# Interface replacements in a minibinder against a Clostridiaceae core-binding domain protein

The target is a core-binding (CB) domain-containing protein from Clostridiaceae: MGRCLWMKKIKDPKLFQKIKSFLTEYLPIIRRKSNNTIDAYKIAINLCLTYIKQSKNVALSEIRNEDFNQADIISFLNWLEQDRANSINTRNQRLVDIRQFCKYLMSSDILSYAEYAMIQQITKKANLKTDDIVFLSI

The starting design is a minibinder of 69 residues: PTEEELLEMMAEVLAGPDNLYDSKVTYEEVKALVDRVGKEDPFWGDFFLNLLGIVAEVKAAKDAKAANQ

Predicted structure:
């Protein structure tokens, strides 16, 4: 199928075409990732799209590659922890998945190198539980 | 409804105010549109079905929080 009819209403059709090629070509054929891994990437992307829709009060059709930026991704990760009660481990895995997708967008000339560099600066959080913290008390 | 009309409805439904509306379009109507997309391209059908599930879950959590306040 050359082009879906719903894509005629999409402000950034190349972004959506790259979502599909990432999940159906890049990950399974080029990177040889398992179906479970690919499903995890799909879920991470859809979580991020849901956050962008909600936070910006926009239609799915209005989402653009510029919405994948450092500030919005940081806010998305905070939303995962605070509003979805995700563990730090899950938050960090979602960060890894989204960074890999953004790298693919950059290598495909959709996302600028400058913006990808800023996204790379987002760090994982240490997975510290209260019981795991060792204090030197007086 | 025409293909174009269905696609416009899908875009508008997914746009909703905070996107989980209650108001003009039901979950079942949105799911029917997603299923229609899936007949044309199974990848997009699966992708949007997953998105719809997440959107519905977020709305249910938001509604539960509001009811507890």
């Amino acid at each position: 199928m050359g082009r879906c009819l719903w894509m005629k209403k999409i402000k950034d059709p190349k972004l959506f075409q790259k979502i599909k090629s990432f999940l159906t070509e890049y990950l399974p054929i080029i990177r040889r990732k398992s179906n479970n891994t690919i499903d995890a990437y799909k879920i991470a992307i859809n979580l991020c799209l849901t956050y962008i829709k909600q936070s910006k009060n926009v239609a799915l059709s209005e989402i653009r590659n510029e919405d994948f930026n450092q500030a919005d991704i940081i806010s998305f990760l905070n939303w995962l922890e605070q509003d979805r009660a995700n563990s730090i481990n899950t938050r960090n895995q979602r960060l890894v998945d989204i960074r890999q997708f953004c790298k693919y967008l950059m290598s495909s000339d959709i996302l600028s190198y400058a913006e990808y560099a800023m996204i790379q600066q987002i760090t994982k959080k240490a997975n510290l539980k209260t019981d795991d913290i060792v204090f030197l008390s007086i | 409804p025409t293909e174009e009309e269905l696609l416009e409805m899908m875009a508008e439904v997914l746009a909703g105010p905070d996107n989980l509306y209650d108001s003009k379009v039901t979950y079942e109507e949105v799911k029917a549109l997603v299923d229609r997309v899936g007949k044309e391209d199974p990848f997009w059908g699966d992708f949007f079905l997953n998105l719809l599930g997440i959107v519905a879950e977020v709305k249910a959590a938001k509604d539960a929080k509001a009811a507890n306040q």

The site is largely helical. Binder helix 3 lies along a hydrophobic surface that includes target F16, I19, L23, I45, L49 and L60, with target K20, K42 and R84 supplying positive charge around it. Binder helix 1 reaches both the target's N-terminal segment and the region from target K53 to L60.

All structures and binding effects are computed rather than measured, and they may be in error. Each trial makes a replacement in the best design so far, called the template, and is compared with it.

## Helix 1 at target L60 and the N-terminal segment

Trial 1 makes the replacement L14F, with which affinity for the target will probably stay put. Binder L14 rests against target L60 and forms a hydrogen bond from its backbone to target K53. Phenylalanine keeps the L60 contact, while its backbone bonds to the backbone of L60 instead. Elsewhere, binder E40 meets target C4 and binder A15 leaves target A59. These gains and losses may offset each other, and the starting design remains the template.

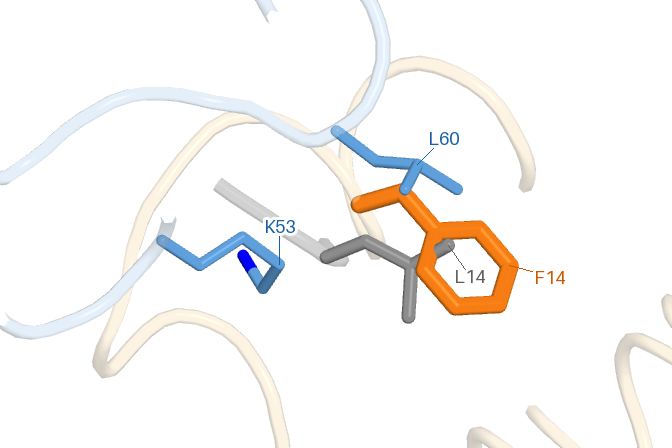
L14F beside target K53 and L60, with the old side chain in gray, the new one in orange and target residues in blue. In every panel, a dashed line is a polar contact in that particular model; the text goes by what most predictions agree on, which may be fewer bonds.

Trial 2 tests L7V, and predicted affinity is essentially unaltered. Binder L7 touches target L5, whereas the shorter, branched valine touches both L5 and W6. The added neighbor brings no evident benefit, suggesting that either aliphatic side chain serves here. The template keeps L7.

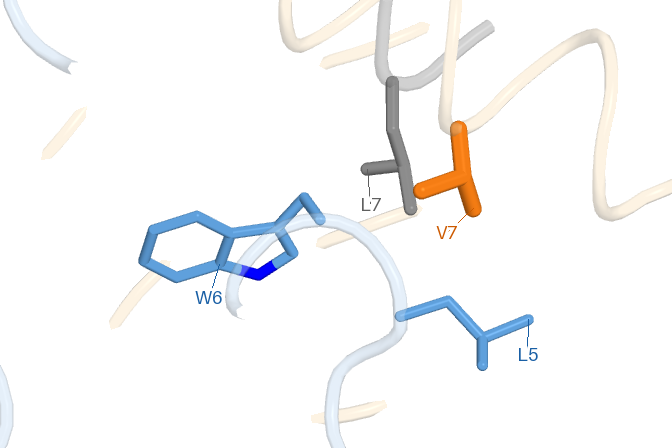
L7V beside target L5 and W6.

## The hydrophobic face of helix 3

In trial 3, binding after W44G is predicted to be far worse than that of the template. Binder W44 spreads its indole ring among target W6, M7, F16, I19 and K20. Glycine has no side chain to cover this surface, and the variant cannot be placed reliably on the target. Lost hydrophobic burial is the likely cause, perhaps compounded by glycine's tendency to destabilize helices. W44 is retained.

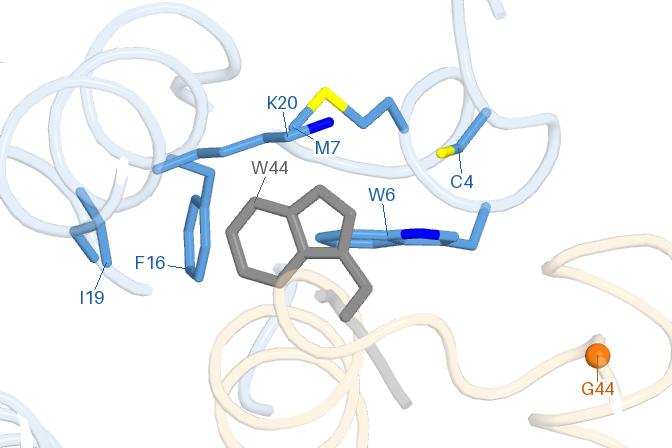
W44G laid onto the earlier design's pose, with target C4, W6, M7, F16, I19 and K20.

Trial 4 introduces V58Y, with which affinity is expected to fall steeply. Binder V58 sits against target W79, farther along the same binder helix. The tyrosine variant yields no trustworthy arrangement of the complex, so its contacts are unknown. A large, rigid ring may simply not fit the space that valine occupies. The replacement is discarded.

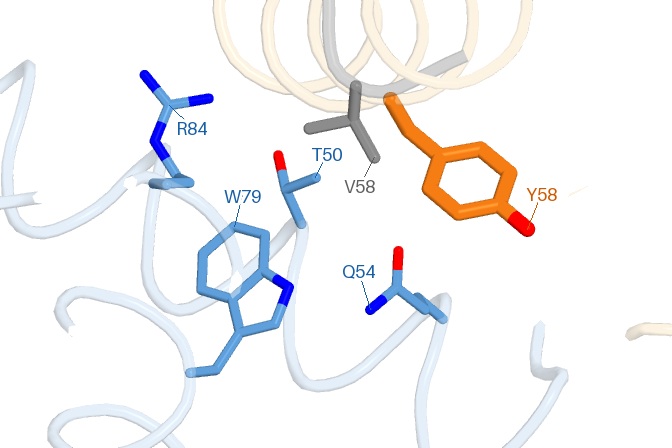
V58Y superimposed on the earlier design's pose, with target T50, Q54, W79 and R84.

## Helix 1, helix 2 and the loop at target K20

Trial 5 tests L14M, and predicted affinity is improved. Methionine preserves leucine's contact with target L60 but not the backbone hydrogen bond to target K53. The binder also shifts on the target: binder L7 separates from target L5, and binder V37 and W44 both leave target W6. The flexible, unbranched side chain may allow a better overall seating, although the local contacts alone do not explain the gain. L14M is carried into the template.

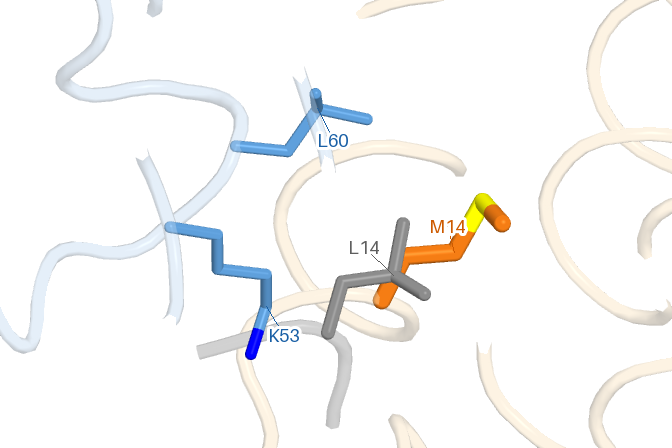
L14M beside target K53 and L60.

In trial 6, modelled binding after V37L is better than that of the template. Neither valine nor leucine at this helix 2 position makes a persistent contact with the target, so direct interactions do not account for the result. Leucine generally favors helices more than valine does, and it might stabilize the binder or adjust its internal packing. The template now carries L14M/V37L.

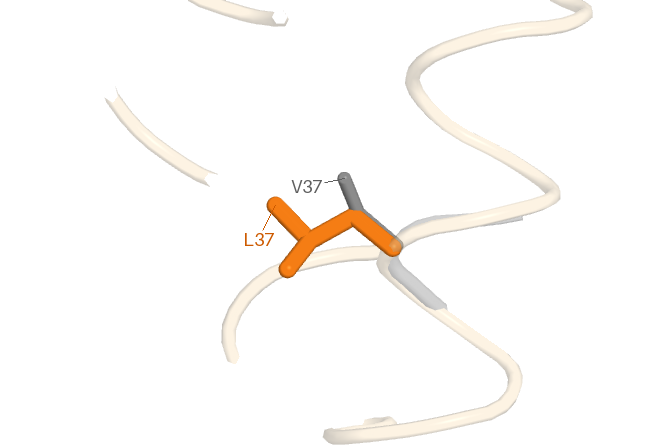
V37L, with no target residue near enough to be drawn.

Trial 7 makes the replacement D41L, with which affinity is predicted to decrease sharply. Binder D41, in the loop before helix 3, forms a salt bridge with target K20. Leucine cannot pair with that charge and finds no lasting partner on the target.

The binder also moves. Its E12, F48 and V55 gain contacts with target K8, L60 and T50, respectively, while its E3, L7 and P17 lose those they had with target Q17, P13 and L60. The salt bridge plausibly helps hold the binder in register, and the new contacts appear to be poor compensation. The template keeps D41.

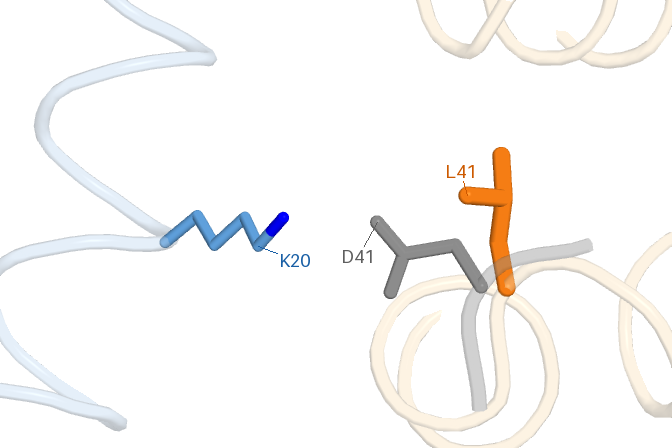
D41L beside target K20.

## The edge at target R84 and the face of helix 1

Trial 8 tests E57D, and computed affinity is about the same. Binder E57 on helix 3 forms a salt bridge with target R84. Aspartate has the same charge but is shorter by a methylene group and only grazes the arginine. A fully formed ion pair therefore seems dispensable at this edge, though the trial does not test removing the charge. E57 stays.

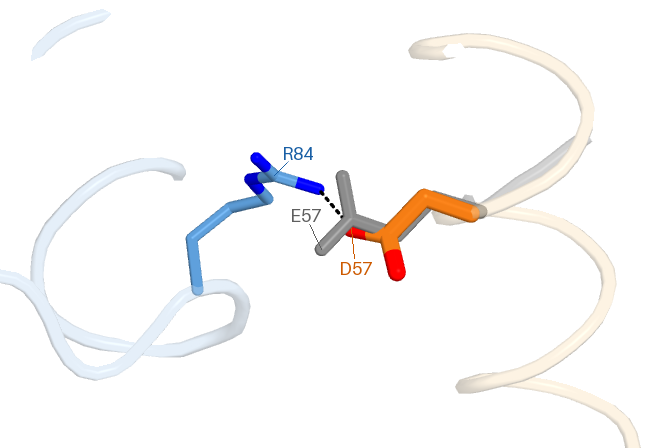
E57D beside target R84.

In trial 9, predicted binding after A11V is on par with that of the template. Binder A11 lies against target M7 and I10, whereas valine meets K9 and I10. Along the same helix, binder E3 loses its hydrogen bond to target Q17, and binder L7 and M10 part from target P13 and I10, respectively. Helix 1 appears to absorb the extra bulk by rearranging its contacts, with no net benefit. A11 is retained.

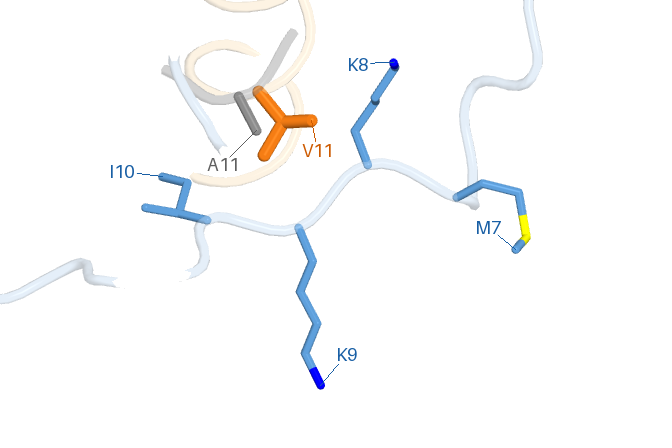
A11V beside target M7, K8, K9 and I10.

Trial 10 introduces P17L, with which affinity is expected to increase. Both proline and leucine contact target L60. With leucine, binder Y21 also comes to rest against target Q54, while binder L51 loses touch with L60. Leucine offers a longer hydrophobic side chain and restores the backbone amide hydrogen that proline lacks, either of which could help this part of helix 1 settle on the target. The template becomes L14M/P17L/V37L.

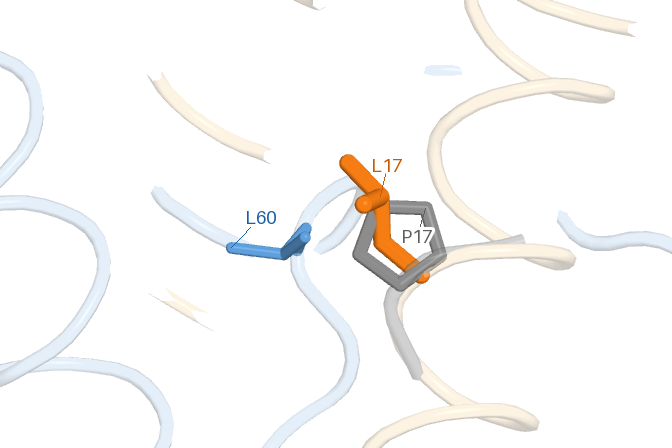
P17L beside target L60.

Trial 11 tests D18E, and modelled affinity is effectively unchanged. Binder D18 forms a salt bridge with target K53, touches target A59 and accepts a hydrogen bond from the backbone of target L60. Glutamate preserves all of these and adds packing against K53, although binder Y21 loses its packing against target Q54. Either carboxylate seems able to satisfy this polar site. The template keeps D18.

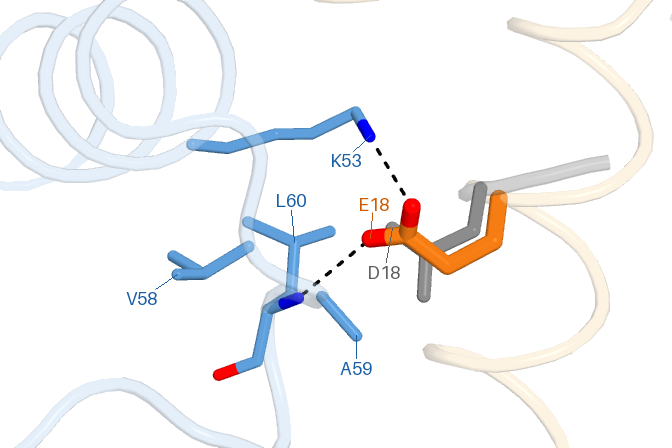
D18E beside target K53, V58, A59 and L60.

In trial 12, binding after M14L is predicted to match that of the template. Methionine and leucine both sit among target I10, F16, L60 and S61, and the variant adds packing between binder D18 and target L60. This replacement reverses trial 5 without giving back its gain. Methionine's advantage thus appears to depend on context, fading once the binder has shifted and carries L17 and L37. M14 remains in the template.

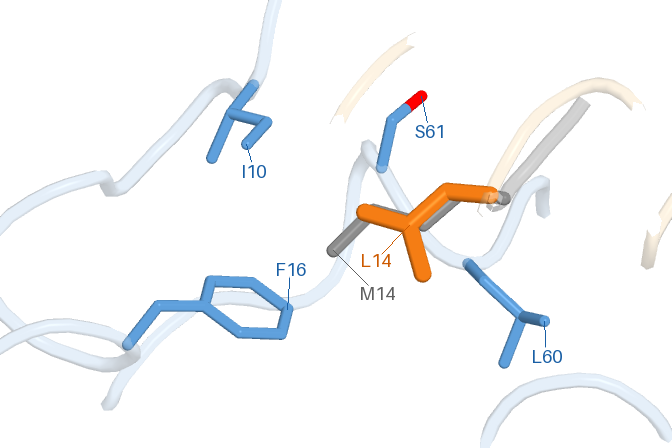
M14L among target I10, F16, L60 and S61.

Trial 13 makes the replacement E3D, with which predicted affinity holds steady. Binder E3 forms a hydrogen bond with target Q17, whereas the shorter aspartate maintains no regular contact. Binder E12 also loses touch with target M7. A polar bond so near the binder's terminus probably competes with water and contributes little. E3 is kept.

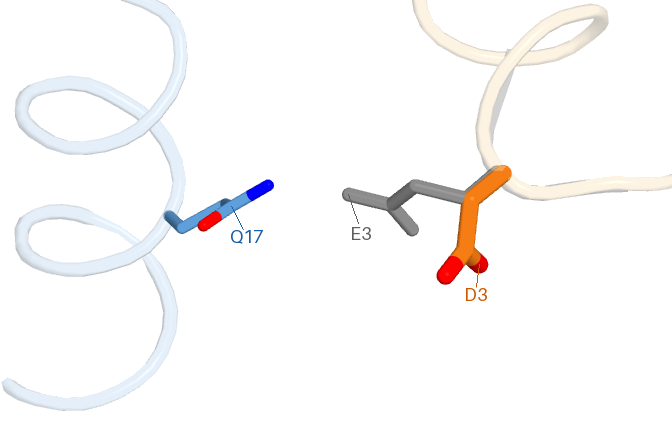
E3D beside target Q17.

Trial 14 tests Y21W, and expected affinity is essentially unaltered. Binder Y21 lies against target K53 and Q54 and forms a hydrogen bond with Q54. Tryptophan covers the same residues without that bond. Either the bond matters little or the larger ring makes up for it. The template keeps Y21.

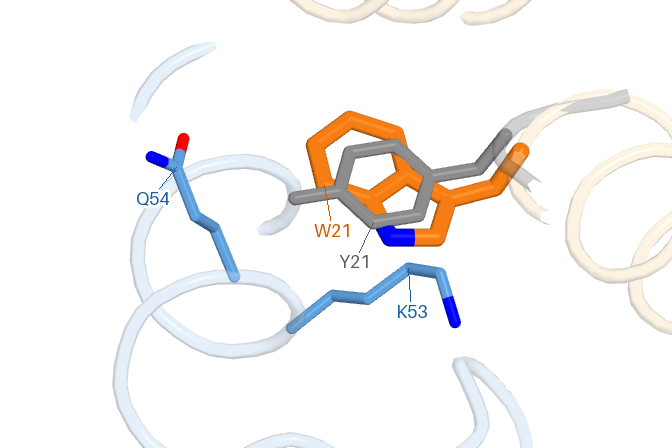
Y21W beside target K53 and Q54.

## Helix 3 at target T50 and W79

In trial 15, computed binding after V58Q is comparable to that of the template. Binder V58 now contacts target T50 and W79. Glutamine lies against target Q54 and W79 and forms hydrogen bonds with target Q54 and R84, while binder Y21 loses its own bond to Q54. That loss, together with the cost of stripping water from an amide, may cancel the benefit of the new bonds. The replacement is not adopted.

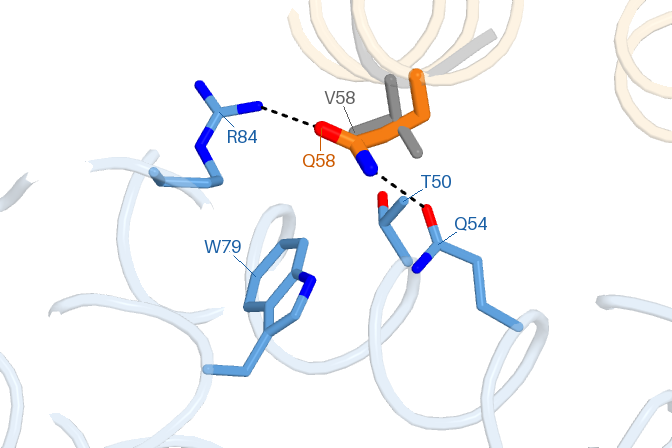
V58Q among target T50, Q54, W79 and R84.

Trial 16 introduces V58A, with which affinity is predicted to stay about level. Alanine gives up valine's packing against target T50 and W79 and only brushes T50 and Q54, so that packing seems to contribute little. Taken together, the variants suggest that binder position 58 accepts small or flexible side chains more readily than a bulky ring, although tyrosine was tested on an earlier template. Valine is retained.

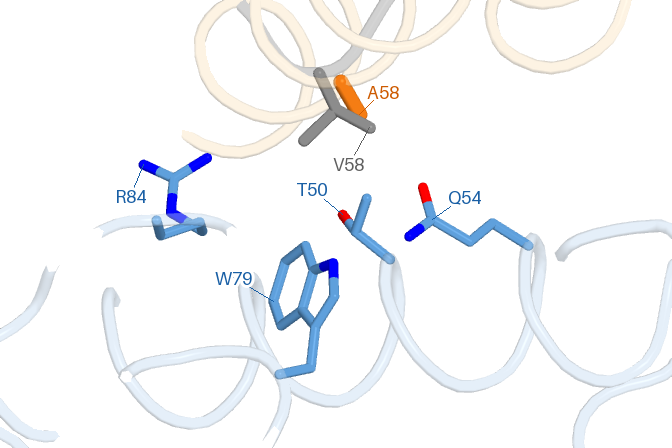
V58A among target T50, Q54, W79 and R84.

## The whole interface

The best design overall carries L14M/P17L/V37L. It is predicted to bind far better than the starting design, and its interface is modelled with confidence.

Its sequence is: PTEEELLEMMAEVMAGLDNLYDSKVTYEEVKALVDRLGKEDPFWGDFFLNLLGIVAEVKAAKDAKAANQ

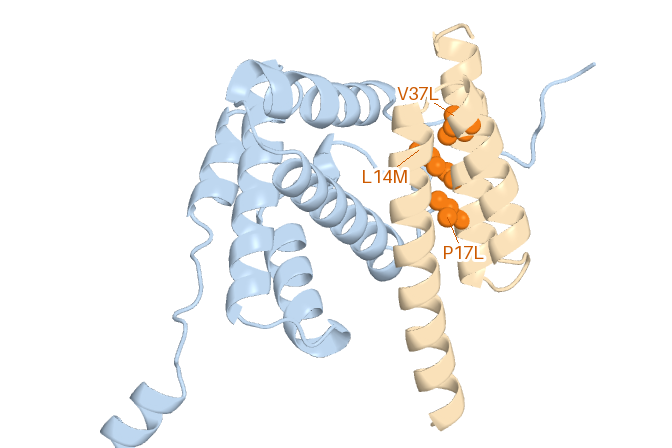
The whole final complex, with the target in pale blue, the binder in pale orange and side chains that differ from the start as orange spheres.

The predictions favor a binder that covers the target's hydrophobic surface and places carboxylates at the neighboring lysines. The clearest preferences are for a large aromatic at binder position 44, against target F16 and K20, and an acidic residue at position 41, paired with K20. Binder F43, F47, L51 and I54 extend the helix 3 face, while binder D46 pairs with target K42 and binder N50 bonds to target N46. None of these latter positions is tested by replacement.

On helix 1, the predictions favor methionine or leucine at position 14 and leucine over proline at position 17, both against target L60. Either acidic residue suits position 18 beside target K53, and tyrosine or tryptophan suits position 21. On helix 2, leucine is preferred to valine at position 37, despite having no lasting contact with the target. Binder positions 3, 7, 11 and 57 tolerate the conservative replacements tried, and position 58 accepts valine, alanine or glutamine.

The changes to avoid, according to the predictions, are removing the side chain of binder W44, exchanging the charge of binder D41 for a hydrophobic group, and placing a bulky ring such as tyrosine at binder position 58.